Interviewer: The target is an HPt domain-containing protein from Treponema sp.

Target sequence: MDLCETLATINVDIEEALGRFMGNKDLLVMMYKKMPDSINKNKDIIPDIQAGNIDAAIQKAHTLKGNMGNLSIKPMYEAYAKITEQLRAGDTAGATEGVNAIQDYQNKLLEILANC

Starting antibody Fv: VH: QVQLTESGPGLVAPSQSLSITCTVSGFSSTNYLDHWVRQPPGKGLEWLVVIFSDGSAFYNSALKSRLSISKDNSKSQVFLKMNSLQTDDTAMYYCARLSKKPYWGQGTTLTVSS VL: DIELTQSPATLSVTPGDSVSLSCRASQSIDDELHWYQQKSHESPRLLIKYVSKSVSGIPSRFSGSGSGTDFTLSINSVETEDFGMYFCQQSSGSNYTFGGGTKLEIK

This is the structural model for those sequences.
Amino acid sequence: MDLCETLATINVDIEEALGRFMGNKDLLVMMYKKMPDSINKNKDIIPDIQAGNIDAAIQKAHTLKGNMGNLSIKPMYEAYAKITEQLRAGDTAGATEGVNAIQDYQNKLLEILANC
Amino acid sequence: QVQLTESGPGLVAPSQSLSITCTVSGFSSTNYLDHWVRQPPGKGLEWLVVIFSDGSAFYNSALKSRLSISKDNSKSQVFLKMNSLQTDDTAMYYCARLSKKPYWGQGTTLTVSS
Amino acid sequence: DIELTQSPATLSVTPGDSVSLSCRASQSIDDELHWYQQKSHESPRLLIKYVSKSVSGIPSRFSGSGSGTDFTLSINSVETEDFGMYFCQQSSGSNYTFGGGTKLEIK
């Protein structure tokens, strides 16, 4: 299976993403391949929460929300959208739970992208 | 409803720079990409650029050295700049916001003439 | 860049006629060919995506076919609202390119 077919098996909405890209599959694939760097750059949300750096945690969660939304990576988009709102509302316990809950999916996505 | 409105200078001389603004109203979704496309008089469409949520962009490779795009989310605006204008840059310039549904502006005309 | 050649440049028809518009790519683009309509003084509207896939809100009289380098947009029983410009667009390369267009006009 090609990358887009594989991603579709883990609730990535390829057709929705292609609509935003005016049907440019090569550009869409290039953007998927950039996501490991984006995830790594924004991974330390829980350390920021624990240090009281709530604004930094919000910025990281919001960046992941935006990138995952542009690429229709639905589970991560919804997780980081909720985490962003929880952090803005002061619900750091809920946000921490949300970050921990999405890690298995996120690791699966990273594994797929490493093998392409 | 959703409305995209392009505004620009209308007439510019060769070698000058273009700045066109796309203003978006009535749009409430968070997942979209913004594109610019132009159409010379009586000719087909030419894609120029797409901008992503993180502000990064991909440009038409033939025009990349002369184009830049930026945005101001607080004003719901997207900005296209093109340098070193020539007469063959005369065209209708459209912005398009592609989300669940495609939204296009009505376009703004640029004439490059001495 | 991948060039798209559309023919004919102009197609004059009477409402009720059925017509075919051609788009030829300079190299294979598999199924990455899309069709747009542009009426006078309007922005482009997507008609068909990926050669033959329907777009919500587009009348069923529009259909597409082809593969590789040769593609066709068909309009079964042209209506007066269909007159205007038609463009093909490819998404196979790093740049999007559009054809030069076919003008559909009343005979």

Designer: All structures and binding effects here are computed predictions, with no experimental measurements behind them.

Interviewer: Numbering each chain sequentially, what does heavy-chain L33V do in CDR-H1?

Designer: It is predicted to impair binding. Leucine lies against target R20, F21 and N70, whereas valine keeps only R20, probably because it is too short. Heavy-chain T30 also loses its hydrogen bond to target Y77.

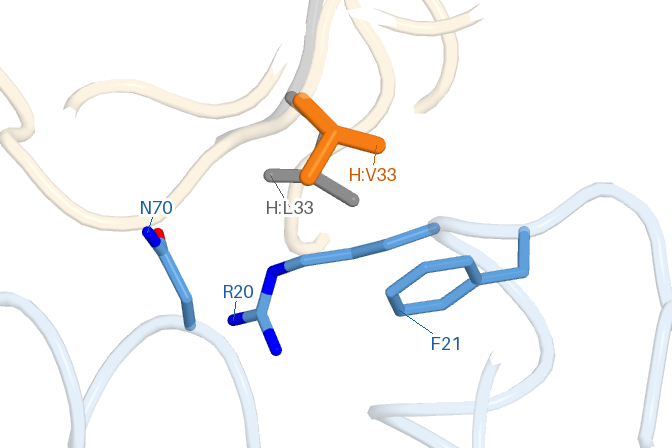
Heavy-chain L33V beside target R20, F21 and N70, with the old side chain gray, the new one orange and target residues blue. The close-ups each come from a single predicted structure, whose polar contacts are dashed; the description keeps to bonds found in a majority of the models.

Interviewer: What about heavy-chain S56I in CDR-H2?

Designer: The substitution is predicted to be damaging. Neither serine nor isoleucine touches the target consistently, so the contacts do not explain why.

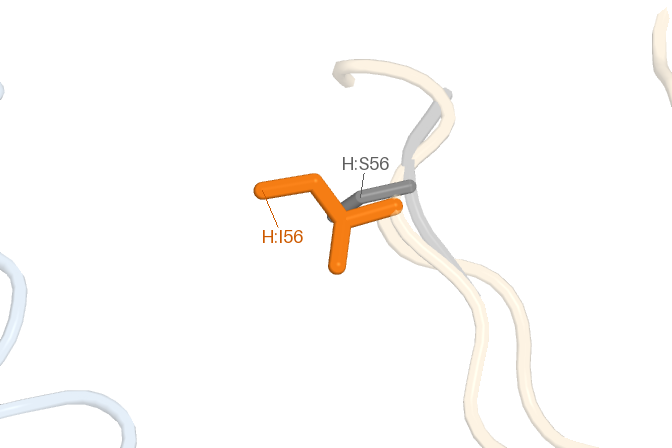
Heavy-chain S56I, with no target residue near enough to draw.

Interviewer: And heavy-chain L33I?

Designer: This is predicted to impair binding. Isoleucine meets target R20, F21 and N70 just as leucine does. Branching next to the backbone, a feature it shares with valine, may fit less comfortably here.

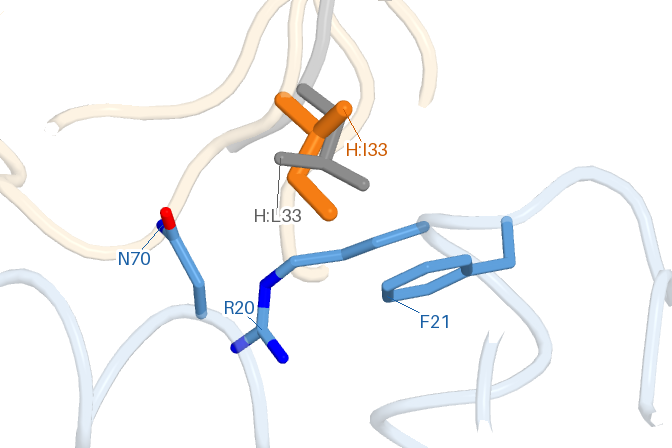
Heavy-chain L33I with target R20, F21 and N70.

Interviewer: How does heavy-chain N31G fare in CDR-H1?

Designer: It is predicted to be tolerated, about level with the baseline, which stays unchanged. Asparagine's contacts with target G69 and Y77 give way to a hydrogen bond from the glycine backbone to target R20. The gains and losses may cancel.

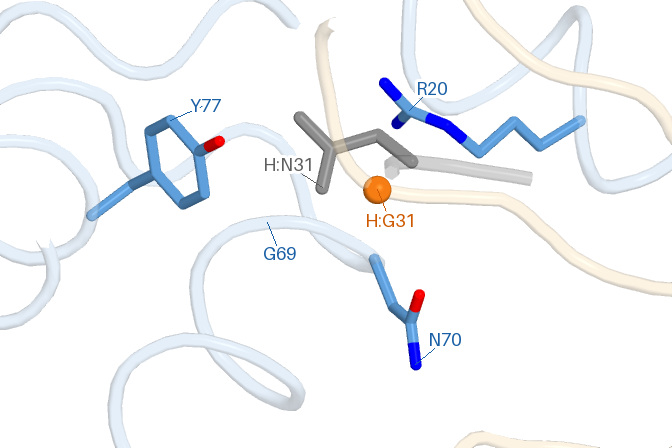
Heavy-chain N31G with target R20, G69, N70 and Y77.

Interviewer: What happens with heavy-chain L33Q?

Designer: It is predicted to be severely damaging. The antibody cannot be placed reliably on the target, so glutamine's contacts are unknown. A polar amide is plausibly a poor replacement for leucine beside the ring of target F21.

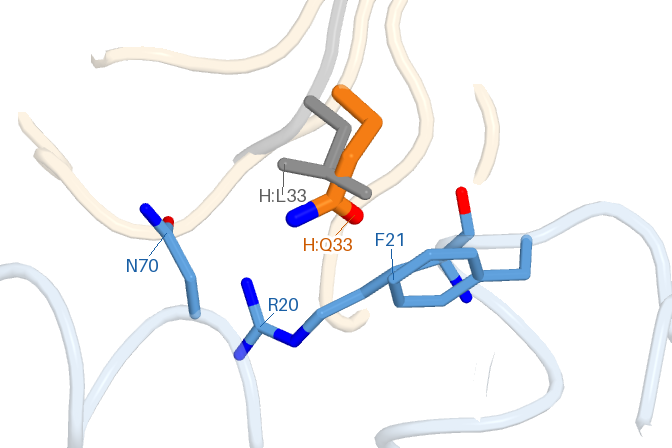
Heavy-chain L33Q with target R20, F21 and N70.

Interviewer: And heavy-chain F52E, in CDR-H2?

Designer: That is predicted to impair binding greatly. Phenylalanine rests against target F21 and M31, which glutamate only grazes, and heavy-chain T30 and N31 let go of target Y77. The cost may reflect this wider loosening more than the charge itself.

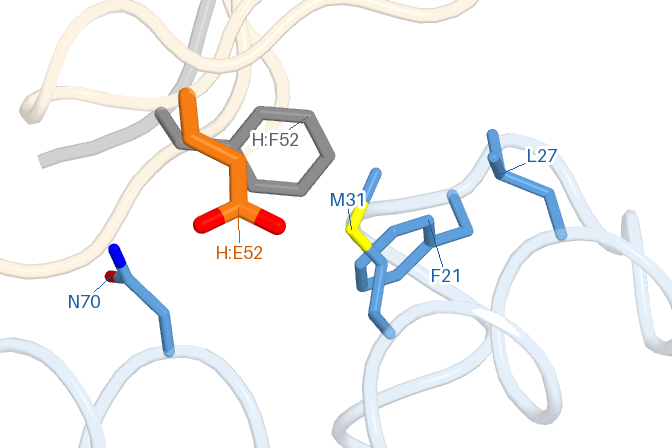
Heavy-chain F52E with target F21, L27, M31 and N70.

Interviewer: The next step combines heavy-chain Y32K and S53G with light-chain Y50L and Y96K. What follows?

Designer: The set is predicted to be severely damaging, and no dependable binding arrangement emerges. In the baseline, heavy-chain Y32 skims target R20 and N70, heavy-chain S53 hydrogen-bonds to N70, and light-chain Y50 and Y96 bond to the target backbone at G23 and F21, respectively. Removing those hydroxyls may matter, but no single substitution can be blamed.

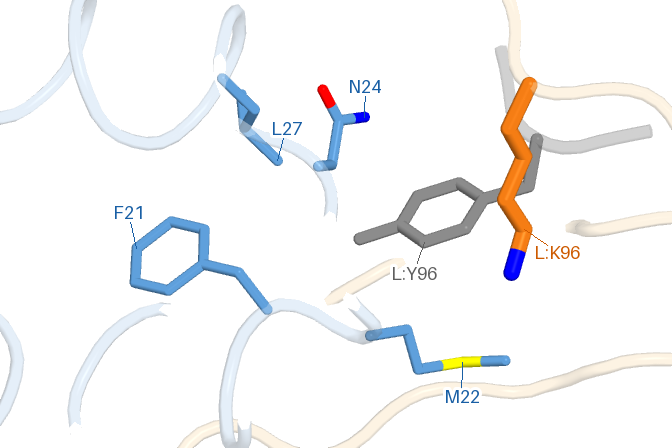
Light-chain Y96K, laid onto the earlier design's pose, with target F21, M22, N24 and L27.

Interviewer: What about heavy-chain N31G, S56I and L98W together with light-chain Y96I?

Designer: This step is predicted to be advantageous, and all four enter the baseline. Heavy-chain G31 bonds through its backbone to target R20, and heavy-chain I56 now reaches target M31 and K34. In CDR-H3, tryptophan keeps leucine's contacts with target R20 and M22 and extends to G19. Light-chain I96, in CDR-L3, loses tyrosine's hydrogen bond to target F21 but stays against M22 and N24.

Added nonpolar surface beside the target's methionines could help, though the credit cannot be divided. Heavy-chain S56I is unfavorable alone, so its effect may depend on its companions.

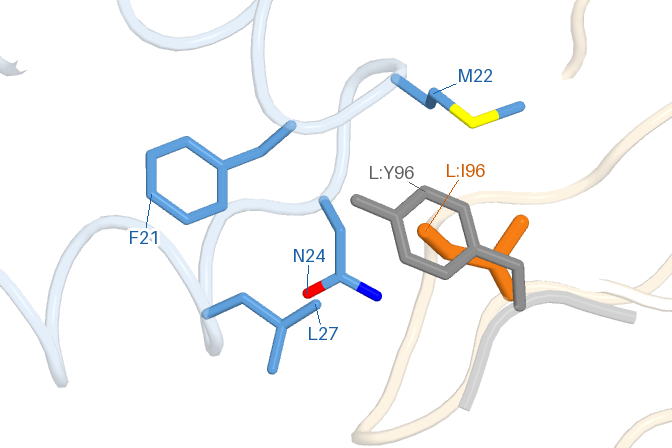
Light-chain Y96I with target F21, M22, N24 and L27.

Interviewer: From there, what does heavy-chain Y32V do?

Designer: It is predicted to impair binding. Either residue bonds to target N70 through its backbone, so the contacts leave this unexplained. The ring might help support CDR-H1.

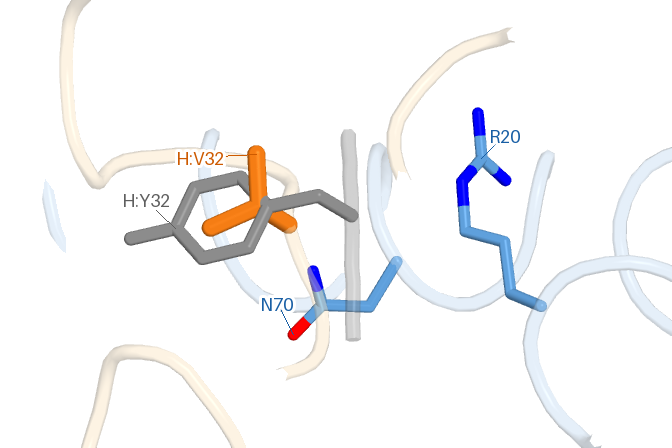
Heavy-chain Y32V with target R20 and N70.

Interviewer: And heavy-chain Y32F and L33F with light-chain G93P and N95P?

Designer: Together they are predicted to be highly damaging. The heavy-chain positions keep their partners. Light-chain P93 loses glycine's backbone hydrogen bond to target N24, and light-chain positions 91 and 95 also withdraw from N24. Proline is rigid and lacks a backbone NH, so it may distort CDR-L3, but its effect is not isolated.

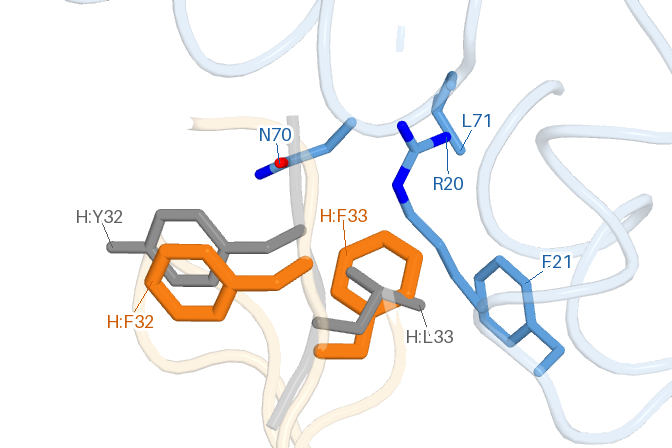
Heavy-chain L33F and Y32F with target R20, F21, N70 and L71.

Interviewer: How does heavy-chain F58W fare in CDR-H2?

Designer: Binding is predicted to be impaired. Phenylalanine spans target L27, M30, M31 and K34 along a helix, while tryptophan retains only L27 and M30. The larger ring apparently sits less well on that surface.

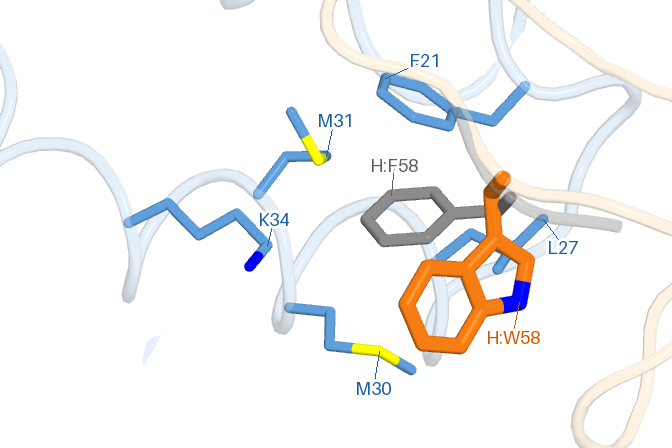
Heavy-chain F58W with target F21, L27, M30, M31 and K34.

Interviewer: What about heavy-chain F52Y?

Designer: It is predicted to be damaging. Tyrosine keeps target M31, N70 and L71 and adds a hydrogen bond to the backbone of target N67, but loses F21. Accommodating the hydroxyl may cost more than the new bond returns.

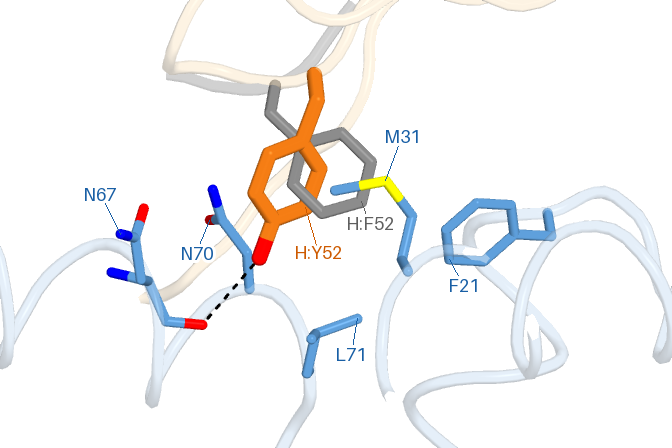
Heavy-chain F52Y with target F21, M31, N67, N70 and L71.

Interviewer: And at its neighbor, heavy-chain S53A?

Designer: That is predicted to impair binding. Serine's side chain hydrogen-bonds to target N70, whereas alanine does so only through its backbone. The hydroxyl seems a useful partner for the target's amide.

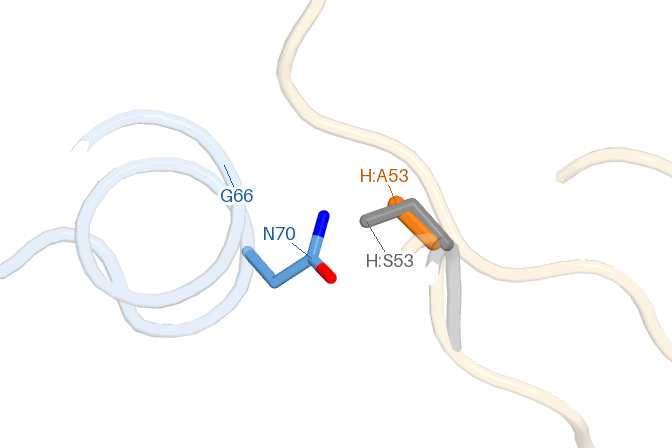
Heavy-chain S53A with target G66 and N70.

Interviewer: What does heavy-chain W98D do?

Designer: It is predicted to be severely damaging. Tryptophan covers target G19, R20 and M22, and aspartate keeps only R20. An acid beside arginine sounds attractive, but apparently cannot replace the broad ring. A new salt bridge between light-chain K53 and target E15 does not rescue it.

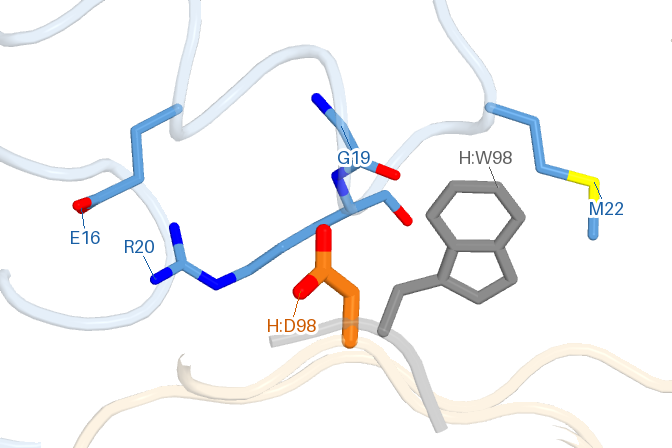
Heavy-chain W98D with target E16, G19, R20 and M22.

Interviewer: How about heavy-chain F52Y and S53T with light-chain E32Q and S94F?

Designer: The combination is predicted to impair binding. Heavy-chain Y52 again trades target F21 for N67, while threonine preserves the hydrogen bond to target N70. Light-chain position 32 still only brushes target G23, and light-chain F94 settles against target L27 and M30. The tyrosine, unfavorable alone, may outweigh the added contacts.

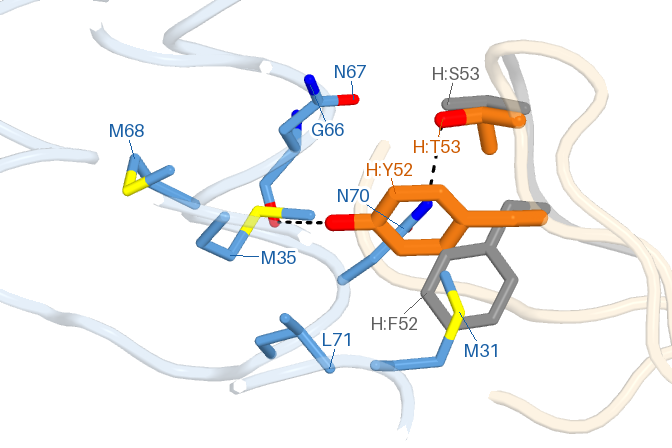
Heavy-chain F52Y and S53T with target residues including M31, N67, N70 and L71.

Interviewer: And heavy-chain F52K?

Designer: It is predicted to improve binding and joins the baseline. Lysine keeps contact with target M31, N70 and L71 and hydrogen-bonds to N67. It leaves target F21, but heavy-chain V50 takes up that contact, and heavy-chain T30 engages target G66 and N70. A flexible side chain may let its surroundings settle better.

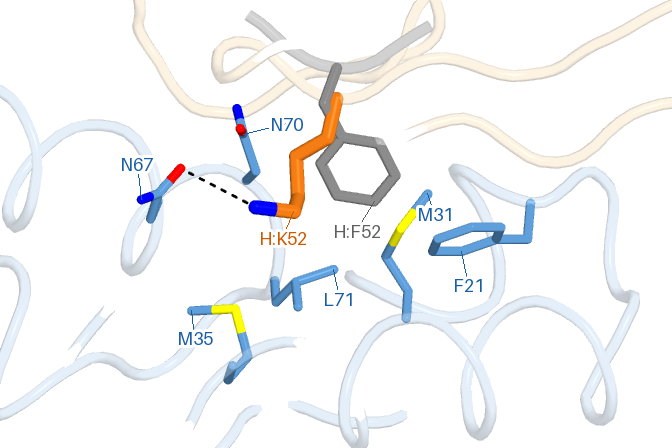
Heavy-chain F52K with target F21, M31, M35, N67, N70 and L71.

Interviewer: What happens with heavy-chain D54Y, also in CDR-H2?

Designer: It is predicted to impair binding greatly. Aspartate touches and hydrogen-bonds to target N67. Tyrosine instead bonds to target H62 and lies along T63 and G66, while heavy-chain T30 loses target G66 and heavy-chain K52 loses target L71. The bulky ring may displace its neighbors.

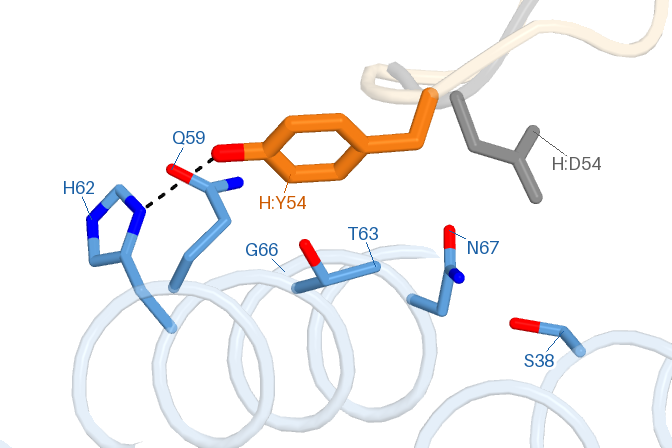
Heavy-chain D54Y with target residues including H62, T63, G66 and N67.

Interviewer: What about heavy-chain K52D?

Designer: It is predicted to be advantageous and enters the baseline. Of lysine's partners, aspartate retains only target M31, and the contacts recently gained by heavy-chain T30 and V50 disappear. The contacts do not explain the improvement. Nor does charge alone, since lysine is also favored and glutamate fares very poorly in the starting design.

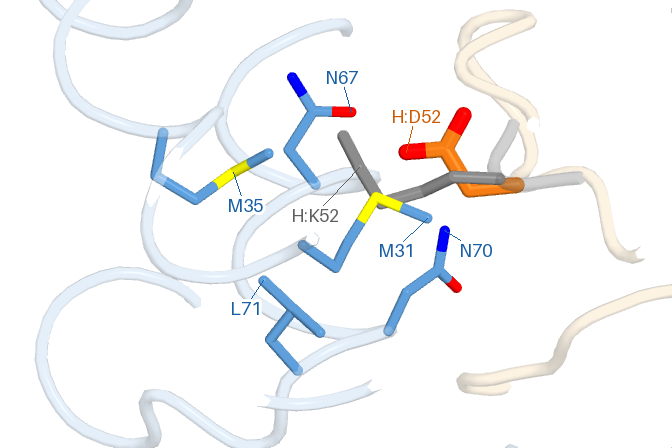
Heavy-chain K52D with target M31, M35, N67, N70 and L71.

Interviewer: Which design comes out best overall?

Designer: The one carrying heavy-chain N31G, F52D, S56I and L98W with light-chain Y96I. It is predicted to bind far better than the start, with a confidently modelled interface.

Its sequence: VH: QVQLTESGPGLVAPSQSLSITCTVSGFSSTGYLDHWVRQPPGKGLEWLVVIDSDGIAFYNSALKSRLSISKDNSKSQVFLKMNSLQTDDTAMYYCARWSKKPYWGQGTTLTVSS VL: DIELTQSPATLSVTPGDSVSLSCRASQSIDDELHWYQQKSHESPRLLIKYVSKSVSGIPSRFSGSGSGTDFTLSINSVETEDFGMYFCQQSSGSNITFGGGTKLEIK

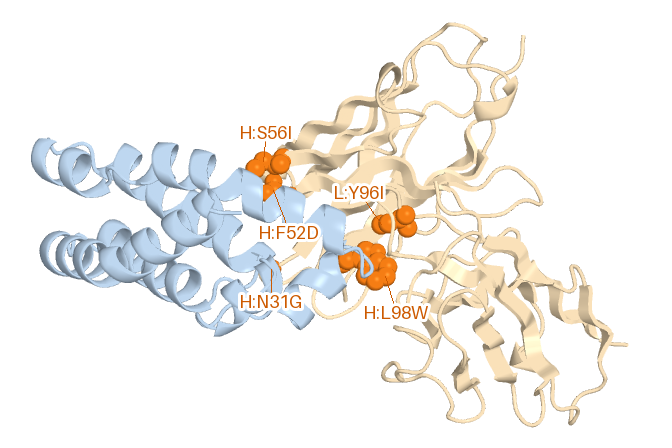
The whole final complex, with the target pale blue, the binder pale orange and side chains that differ from the start as orange spheres.

Interviewer: So what does this target want from a binder?

Designer: The predictions favor well-fitted nonpolar side chains on two patches. Around target R20, F21 and M22, they prefer leucine at heavy-chain 33 over valine, isoleucine or glutamine, and tryptophan at heavy-chain 98 over aspartate, with light-chain I96 alongside. Along target L27, M30, M31 and K34, they favor phenylalanine at heavy-chain 58, accompanied by heavy-chain I56, which is supported only in combination.

Hydrogen bonds border those patches. The predictions favor a small hydroxyl at heavy-chain 53 for target N70, and the best design keeps light-chain Q89, S91 and G93 bonded to the target loop from M22 to N24. They also favor retaining heavy-chain Y32 and the compact heavy-chain D54 beside target N67. Aspartate does best at heavy-chain 52, for unclear reasons.

They disfavor extra bulk at heavy-chain 54 and 58, the polar replacements tried at heavy-chain 33 and 98, and, less certainly, prolines in CDR-L3. An added contact alone is no assurance of better predicted binding.